# Refining a helical minibinder against an ArsR-type protein

The target is an Acinetobacter protein with an ArsR-type helix-turn-helix domain, and the binder is a 70-residue helical miniprotein.

Target sequence: MDQTDFFKCLSDPTRLDILKLVMLKQNVCVCEFSSFLELSQPKISRHLALLRNLSILLDQRQGQWVYYRLNPDLPAWAKSVLNIIQQESILENQSGKSCMIPISCE

Starting binder: QLSEAEADRLEAEGEAAMAEAVAKTGDPKEIYEMFKEGAKTDAKYQYMLDINATEPIFEHYVRSWKKLNQ

In silico complex, binder last:
Amino acid sequence: MDQTDFFKCLSDPTRLDILKLVMLKQNVCVCEFSSFLELSQPKISRHLALLRNLSILLDQRQGQWVYYRLNPDLPAWAKSVLNIIQQESILENQSGKSCMIPISCE
Amino acid sequence: QLSEAEADRLEAEGEAAMAEAVAKTGDPKEIYEMFKEGAKTDAKYQYMLDINATEPIFEHYVRSWKKLNQ
Repeated sequence: MDQTDFFKCLSDPTRLDILKLVMLKQNVCVCEFSSFLELSQPKISRHLALLRNLSILLDQRQGQWVYYRLNPDLPAWAKSVLNIIQQESILENQSGKSCMIPISCE
Repeated sequence: QLSEAEADRLEAEGEAAMAEAVAKTGDPKEIYEMFKEGAKTDAKYQYMLDINATEPIFEHYVRSWKKLNQ
């Protein structure tokens, strides 16, 4: 994976929020992204396609639904960057906000 | 390499095409085939296939669309 492509992909607030949610929940579907981020379905799908095309996220079919998870085979430097972003997100969320998502694909 | 304005336009046109297709048939596989055929001549169908690159992802998109819009 080219480092420049990775950082270009991360330099978008929606894609960062998608990544933070995936690192928190591990398996997330489109309805959950759309509900949590309050964005339209085609906008979420566009950002997921960009993340899939770089193999940052992997898709997995489970029944009739598709779930996304972080690619476990990402280079160590990329995992380290994402870990830093996750740690910053956890510190911000400790201000008391619930992470419950009311809509699921099932 | 679409601009944000072009992507927004194709998203709106593709969503209108999705609504029309769901009204005509509720079957995600039939809708996928309709979009594959339309994409031969029309960018809005190709855009919707591009953001949902495989048949399972596209069919999931249709199911999610119906859940969110019905």

The binder meets the target with three helices. On helix 1, Asp8 and Glu11 form salt bridges with target Lys43, while Glu11 and Glu15 rest on target Pro42. Ile51 of helix 3 and Tyr61 of helix 4 cover the same target helix around Pro42 and Ser45. Helix 4 also crosses the target's strands with Ile57, His60 and Arg63, and its Lys67 reaches the target's C-terminal loop.

All structures here are predicted, and designs are ranked by a computational score, not by experiment. Each trial edits the best binder so far and is compared with it.

## Trial 1: E15Y

Binder Glu15 packed against target Pro42. With tyrosine in its place, no confident pose was predicted, and the design ranked far worse. An aromatic ring can stack well on proline, but this site may lack the room or favor a charged side chain.

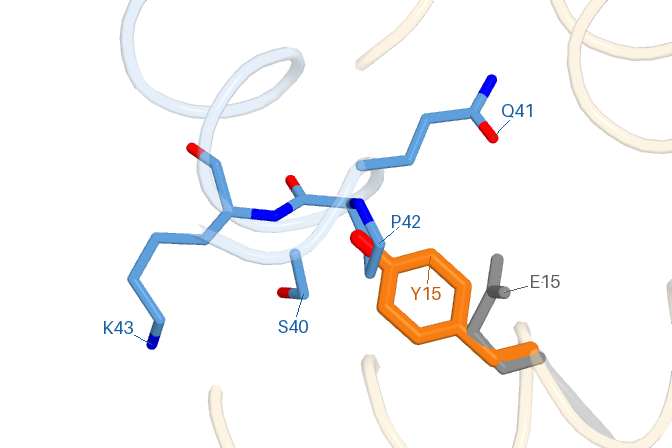
E15Y laid onto the earlier pose beside target residues 40–43; in all close-ups, old side chains are gray, new ones orange and target residues blue. In every panel, a dashed line is a polar contact in that particular model; the text follows the consensus of the predictions, so the two can differ.

## Trial 2: R63Y

Arg63, on binder helix 4, lay against target Gln64 and Trp65 and hydrogen-bonded to the backbone of the former. Tyrosine kept both packing contacts without the hydrogen bond. The design ranked better and became the running best. A rigid ring probably suits the surface beside the tryptophan better than a flexible, charged chain.

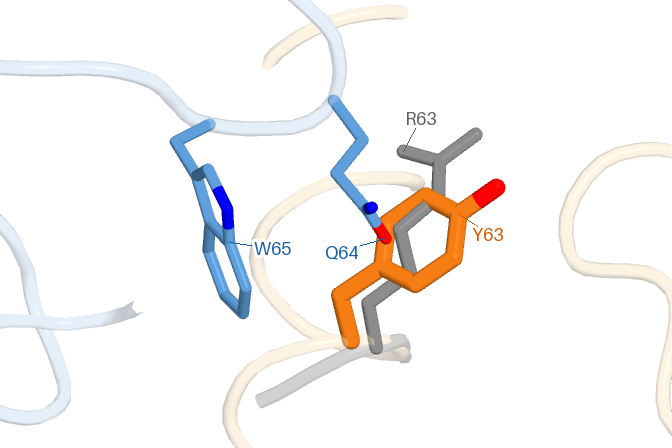
R63Y with target Gln64 and Trp65.

## Trial 3: E15W, N52H and K67N

In the binder, Glu15 touched target Pro42, the loop residue Asn52 grazed target Ser45, and Lys67 hydrogen-bonded to the backbone of target Ser104 and Cys105. The triple variant had no confident pose and ranked far worse. A large ring at position 15 recalls Trial 1, and asparagine lacks lysine's reach, but the effects cannot be separated.

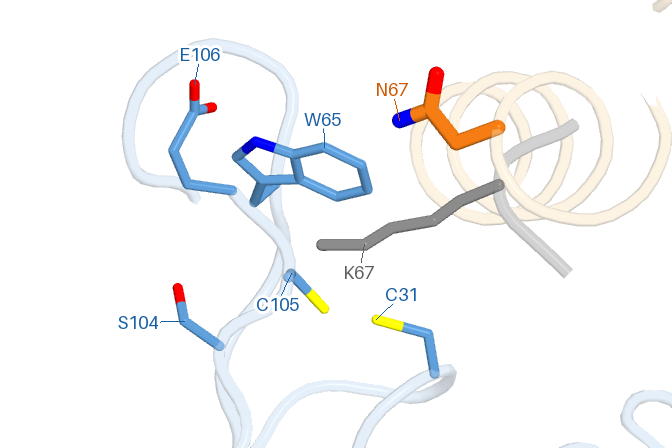
K67N laid onto the earlier pose, with target Cys31, Trp65, Ser104, Cys105 and Glu106.

## Trial 4: I57D

Ile57, on binder helix 4, packed against target Arg52 and Val66. Aspartate instead formed a salt bridge with target Arg61 while sitting close to target Asp59, and binder Met48 picked up a contact with target Pro42. The design ranked far worse. Lost nonpolar packing and repulsion between the two carboxylates probably outweighed the new bridge.

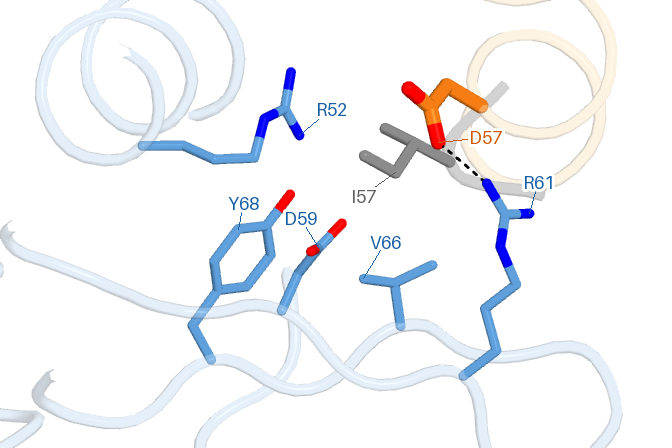
I57D with target Arg52, Asp59, Arg61, Val66 and Tyr68.

## Trial 5: Y63T

Binder Tyr63 spanned target Gln64 and Trp65. Threonine reached only the tryptophan, while binder Ala7 came to touch target Arg46. The design ranked worse, likely because a short, branched side chain covers less of this patch than a ring does.

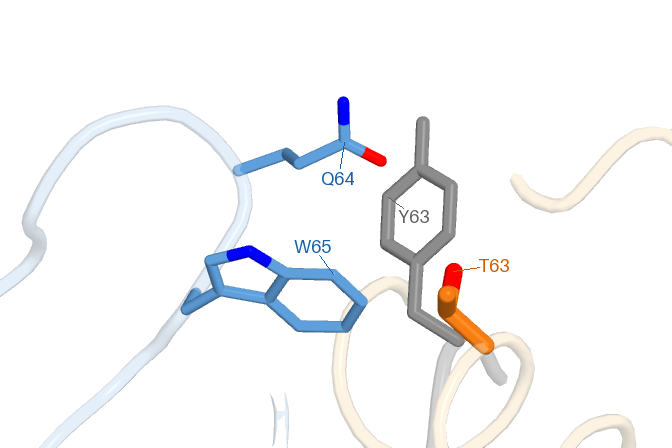
Y63T with target Gln64 and Trp65.

## Trial 6: I51Y, I57Y and Y61Q

These binder positions form the middle of the interface: Ile51 sat on target Pro42, Ser45 and Arg46, Ile57 on target Arg52 and Val66, and Tyr61 on target Gln41, Pro42 and Ser45. Changing all three left no confident pose, and the design ranked far worse. The new rings may crowd sites suited to isoleucine, and glutamine gives up an aromatic face, but no single edit can be blamed.

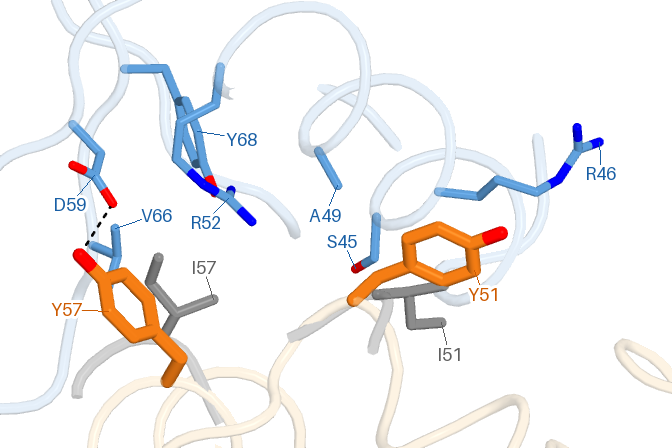
I57Y and I51Y with target Ser45, Arg46, Ala49, Arg52, Asp59, Val66 and Tyr68.

## Trial 7: K67H

Binder Lys67 packed on target Cys105 and hydrogen-bonded to the backbone there and at target Ser104. Histidine only packed on target Ile103. Elsewhere, binder Glu4 gained a salt bridge with target Arg46, and binder Leu68 left target Gln41. The design ranked worse. Lysine's long chain and terminal amine seem better able to reach the loop's backbone carbonyls.

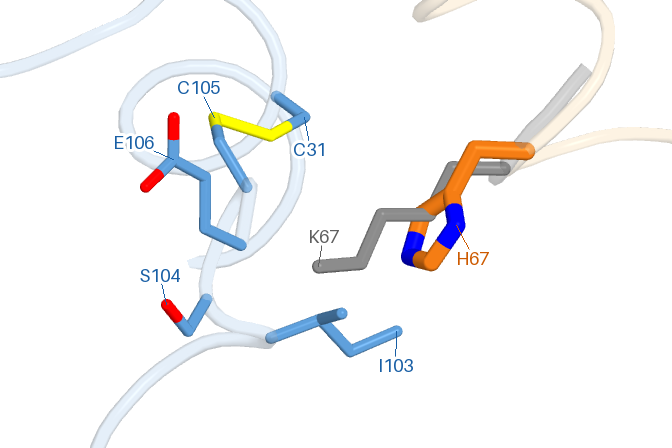
K67H with target Cys31 and target residues 103–106.

## Trial 8: N69M

Asn69, near the end of binder helix 4, made no consistent contact with the target, and neither did methionine. The design nevertheless ranked far worse. The contacts do not explain this result.

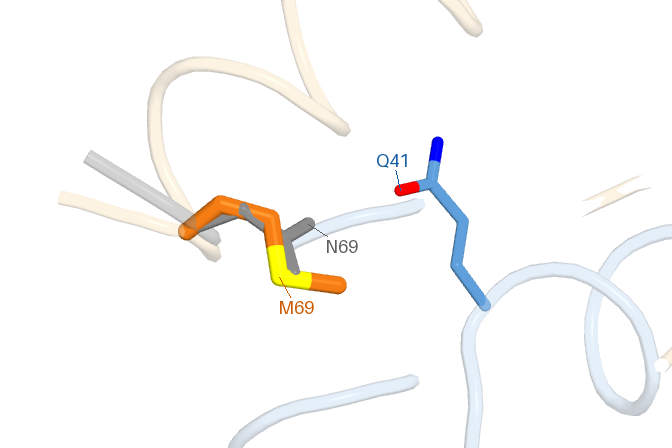
N69M with target Gln41.

## Trial 9: E11L

In the running best, binder Glu11 rested on target Pro42 and formed salt bridges with target Lys43 and Arg46. Leucine gave no confident pose, and the design ranked far worse. Leucine offers nonpolar surface but cannot pair with either basic residue, which suggests that negative charge matters here.

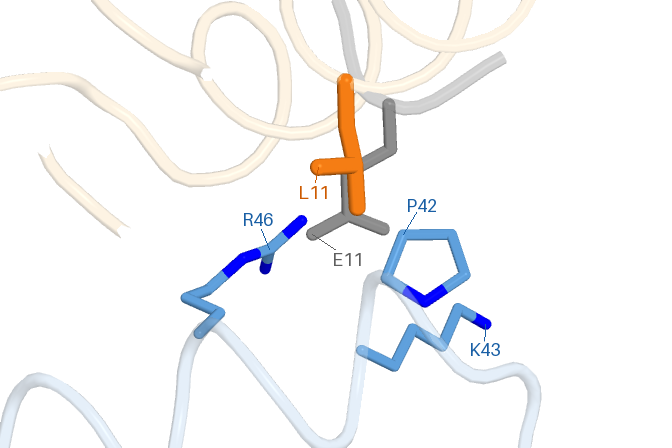
E11L with target Pro42, Lys43 and Arg46.

## Trial 10: I57M

Binder Ile57 lay against target Arg52 and Val66. Methionine kept both contacts and also touched target Asp59, yet the design ranked far worse. The contacts alone do not account for the drop. Taken with Trial 4, it may mean that the site favors isoleucine's compact, branched shape as well as its nonpolar character.

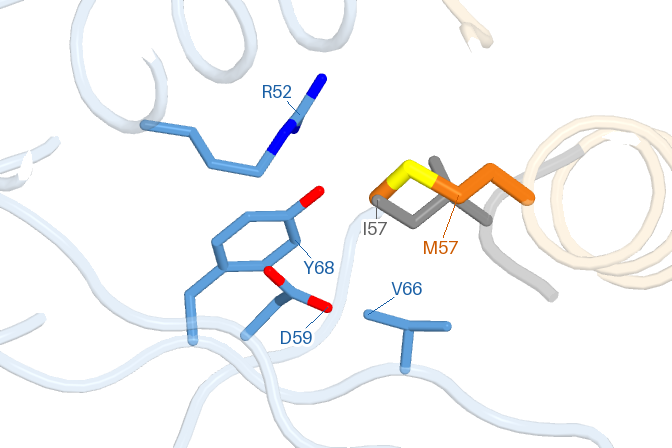
I57M with target Arg52, Asp59, Val66 and Tyr68.

## Trial 11: H60L

His60, on binder helix 4, packed against target Cys29, Val30, Trp65 and Val66 and hydrogen-bonded to the backbone of both valines. With leucine there was no confident pose, and the design ranked far worse. Although the neighboring side chains are nonpolar, the target backbone here probably needs a polar partner, which leucine cannot supply.

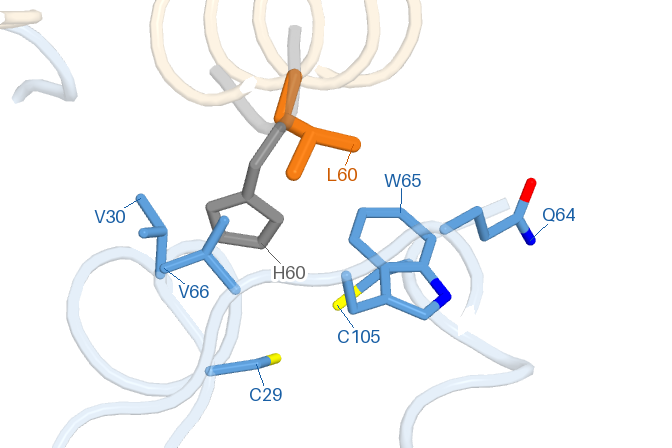
H60L with target Cys29, Val30, Gln64, Trp65, Val66 and Cys105.

## Trial 12: E11D, K24A and M48F

Binder Glu11 touched target Pro42 and paired with target Lys43 and Arg46, whereas binder Lys24 (helix 1) and Met48 (helix 3) had no lasting target contacts. Asp11 kept the proline contact and the bridge to the arginine, Phe48 settled on the same proline, and Ala24 stayed off the interface. Target Arg46 also gained a salt bridge from binder Glu4, packing from binder Ala7 and a hydrogen bond from binder Tyr47. Binder Asp8 lost its bridge to target Lys43.

The design ranked better and became the running best. Fuller coverage of target Pro42 and Arg46 is a plausible reason, though none of the three edits was tested alone.

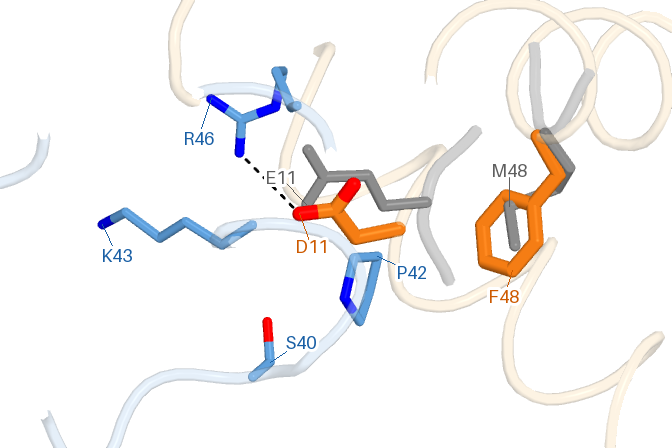
E11D and M48F with target Ser40, Pro42, Lys43 and Arg46.

## Trial 13: E15I

Binder Glu15 packed on target Pro42, and isoleucine did too. However, binder Ile51 left that proline and gained a backbone hydrogen bond to target Arg52, while binder Ser64 lost contact with target Cys31. The design ranked far worse. Together with the aromatic variants, this suggests that more hydrophobic side chains at position 15 unsettle the binder's placement.

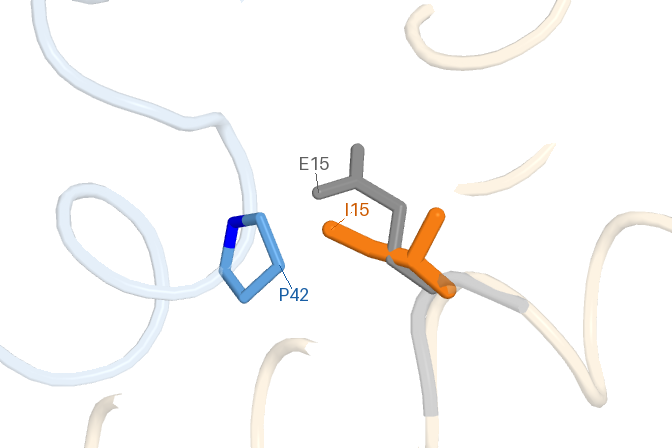
E15I with target Pro42.

## Trial 14: H60S

Binder His60 touched target Cys29, Val30, Trp65 and Val66. Serine gave up the first two but still packed on target Trp65 and Val66 and hydrogen-bonded to the latter's backbone. The design ranked better and became the running best. Set beside the leucine variant, this suggests that the hydrogen bond matters more than bulk, and a small hydroxyl may provide it with less crowding.

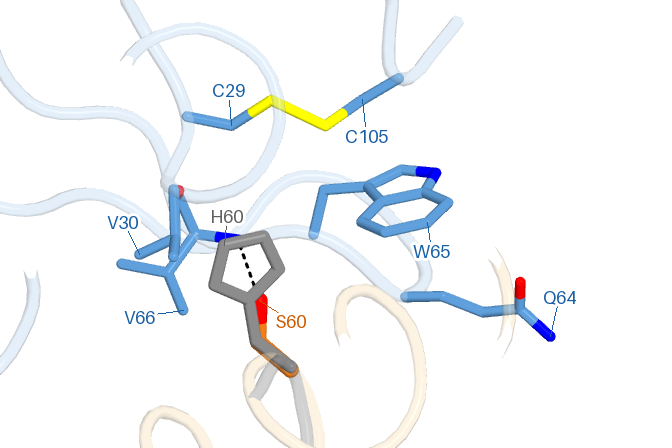
H60S with target Cys29, Val30, Gln64, Trp65, Val66 and Cys105.

## Trial 15: A7E

Ala7, on binder helix 1, packed against target Arg46. Glutamate kept that contact and added a salt bridge, while binder Tyr47 stopped packing on the arginine. The design ranked about the same, and the edit was not kept. With binder Glu4 and Asp11 already paired to this arginine, another acid may add little.

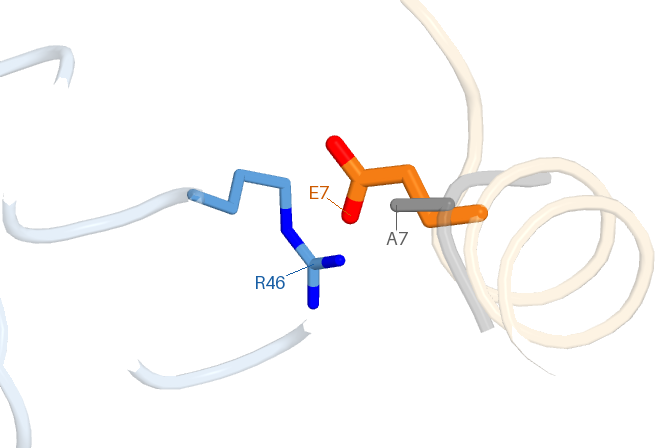
A7E with target Arg46.

## Trial 16: Y47I, N52W and E59Q

In the binder, Tyr47 packed on and hydrogen-bonded to target Arg46, Asn52 grazed target Ser45, and Glu59 formed a salt bridge with target Arg61. After the edits, Ile47 made no consistent contact, Trp52 packed on and hydrogen-bonded to target Ser45, and Gln59 only brushed target Gln64. Some contacts appeared elsewhere, but binder Phe48 and Ile51 left target Pro42, and binder Ala7 left target Arg46.

The design ranked far worse. The losses around target Pro42, Arg46 and Arg61 probably outweighed the gains, although each edit's share is unknown.

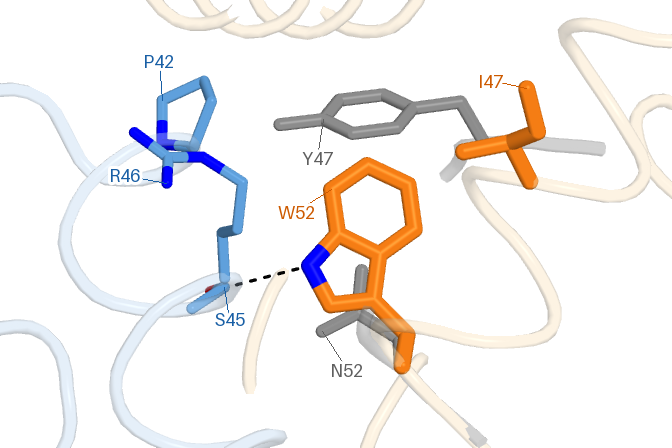
Y47I and N52W with target Pro42, Ser45 and Arg46.

## Trial 17: D11I, D50A and N52Y

Binder Asp11 touched target Pro42 and paired with target Arg46, while binder Asp50 and Asn52 skimmed target Ala49 and Ser45, respectively. Ile11 packed on target Pro42 and Lys43 without a salt bridge, Ala50 remained marginal, and Tyr52 packed on target Ser45, hydrogen-bonding to it and to the backbone of target Gln41. Binder Tyr47 and Tyr61 lost their hydrogen bonds to the target, and binder Ile51 left target Pro42.

The design ranked far worse. Removing the acid at position 11 is a likely contributor, as in Trial 9, but a ring at position 52 may also displace its neighbors.

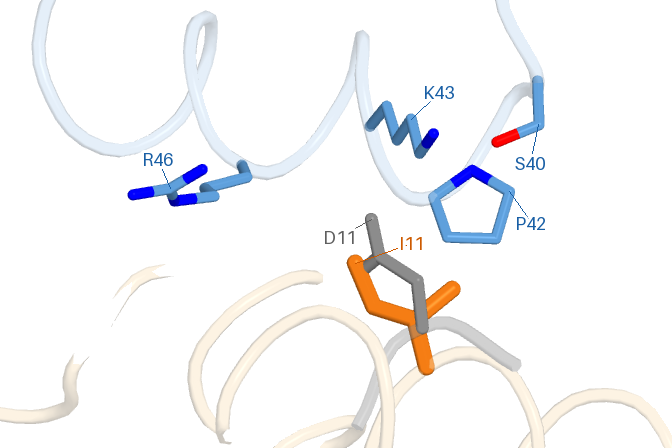
D11I with target Ser40, Pro42, Lys43 and Arg46.

## The final design

The best design overall came from Trial 14 and carries E11D, K24A, M48F, H60S and R63Y. It ranked far better than the start, and its interface is predicted with confidence.

Final binder: QLSEAEADRLDAEGEAAMAEAVAATGDPKEIYEMFKEGAKTDAKYQYFLDINATEPIFESYVYSWKKLNQ

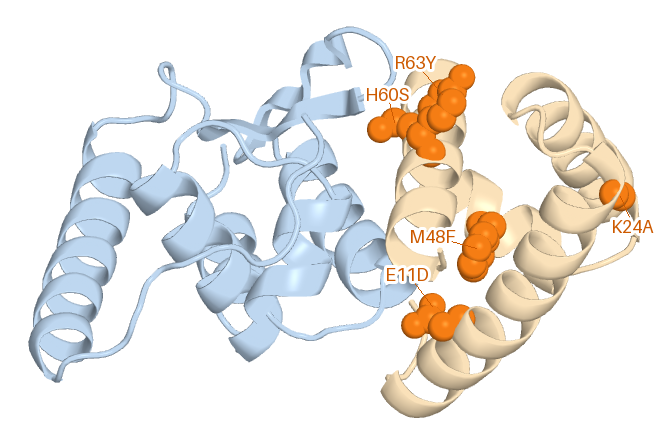
The whole final complex, with the target pale blue, the binder pale orange and side chains that differ from the start as orange spheres.

## What this target wants from a binder

On the target's helix, the predictions favor covering Pro42 and surrounding Arg46. Binder Asp11, Glu15, Phe48, Ile51 and Tyr61 enclose the proline, while binder Glu4, Ala7, Asp11 and Tyr47 engage the arginine. Acidic side chains are preferred at binder positions 11 and 15, but an extra acid at position 7 brought no advantage.

Along the target's strands, the predictions favor a compact, branched isoleucine at binder position 57, a small hydrogen-bonding residue at 60 for the backbone of target Val66, and an aromatic ring at 63 against target Trp65. At binder position 67, they favor a lysine that reaches the backbone of the target's C-terminal loop.

The changes to avoid are hydrophobic replacements at binder positions 11, 15 and 60, and an acid or a flexible methionine at 57. Rings at binder position 52 appeared only in far lower-ranked designs, though always alongside other edits. Added contacts were an unreliable guide: several variants gained some while drawing binder Ile51 off target Pro42, and each of those ranked far worse.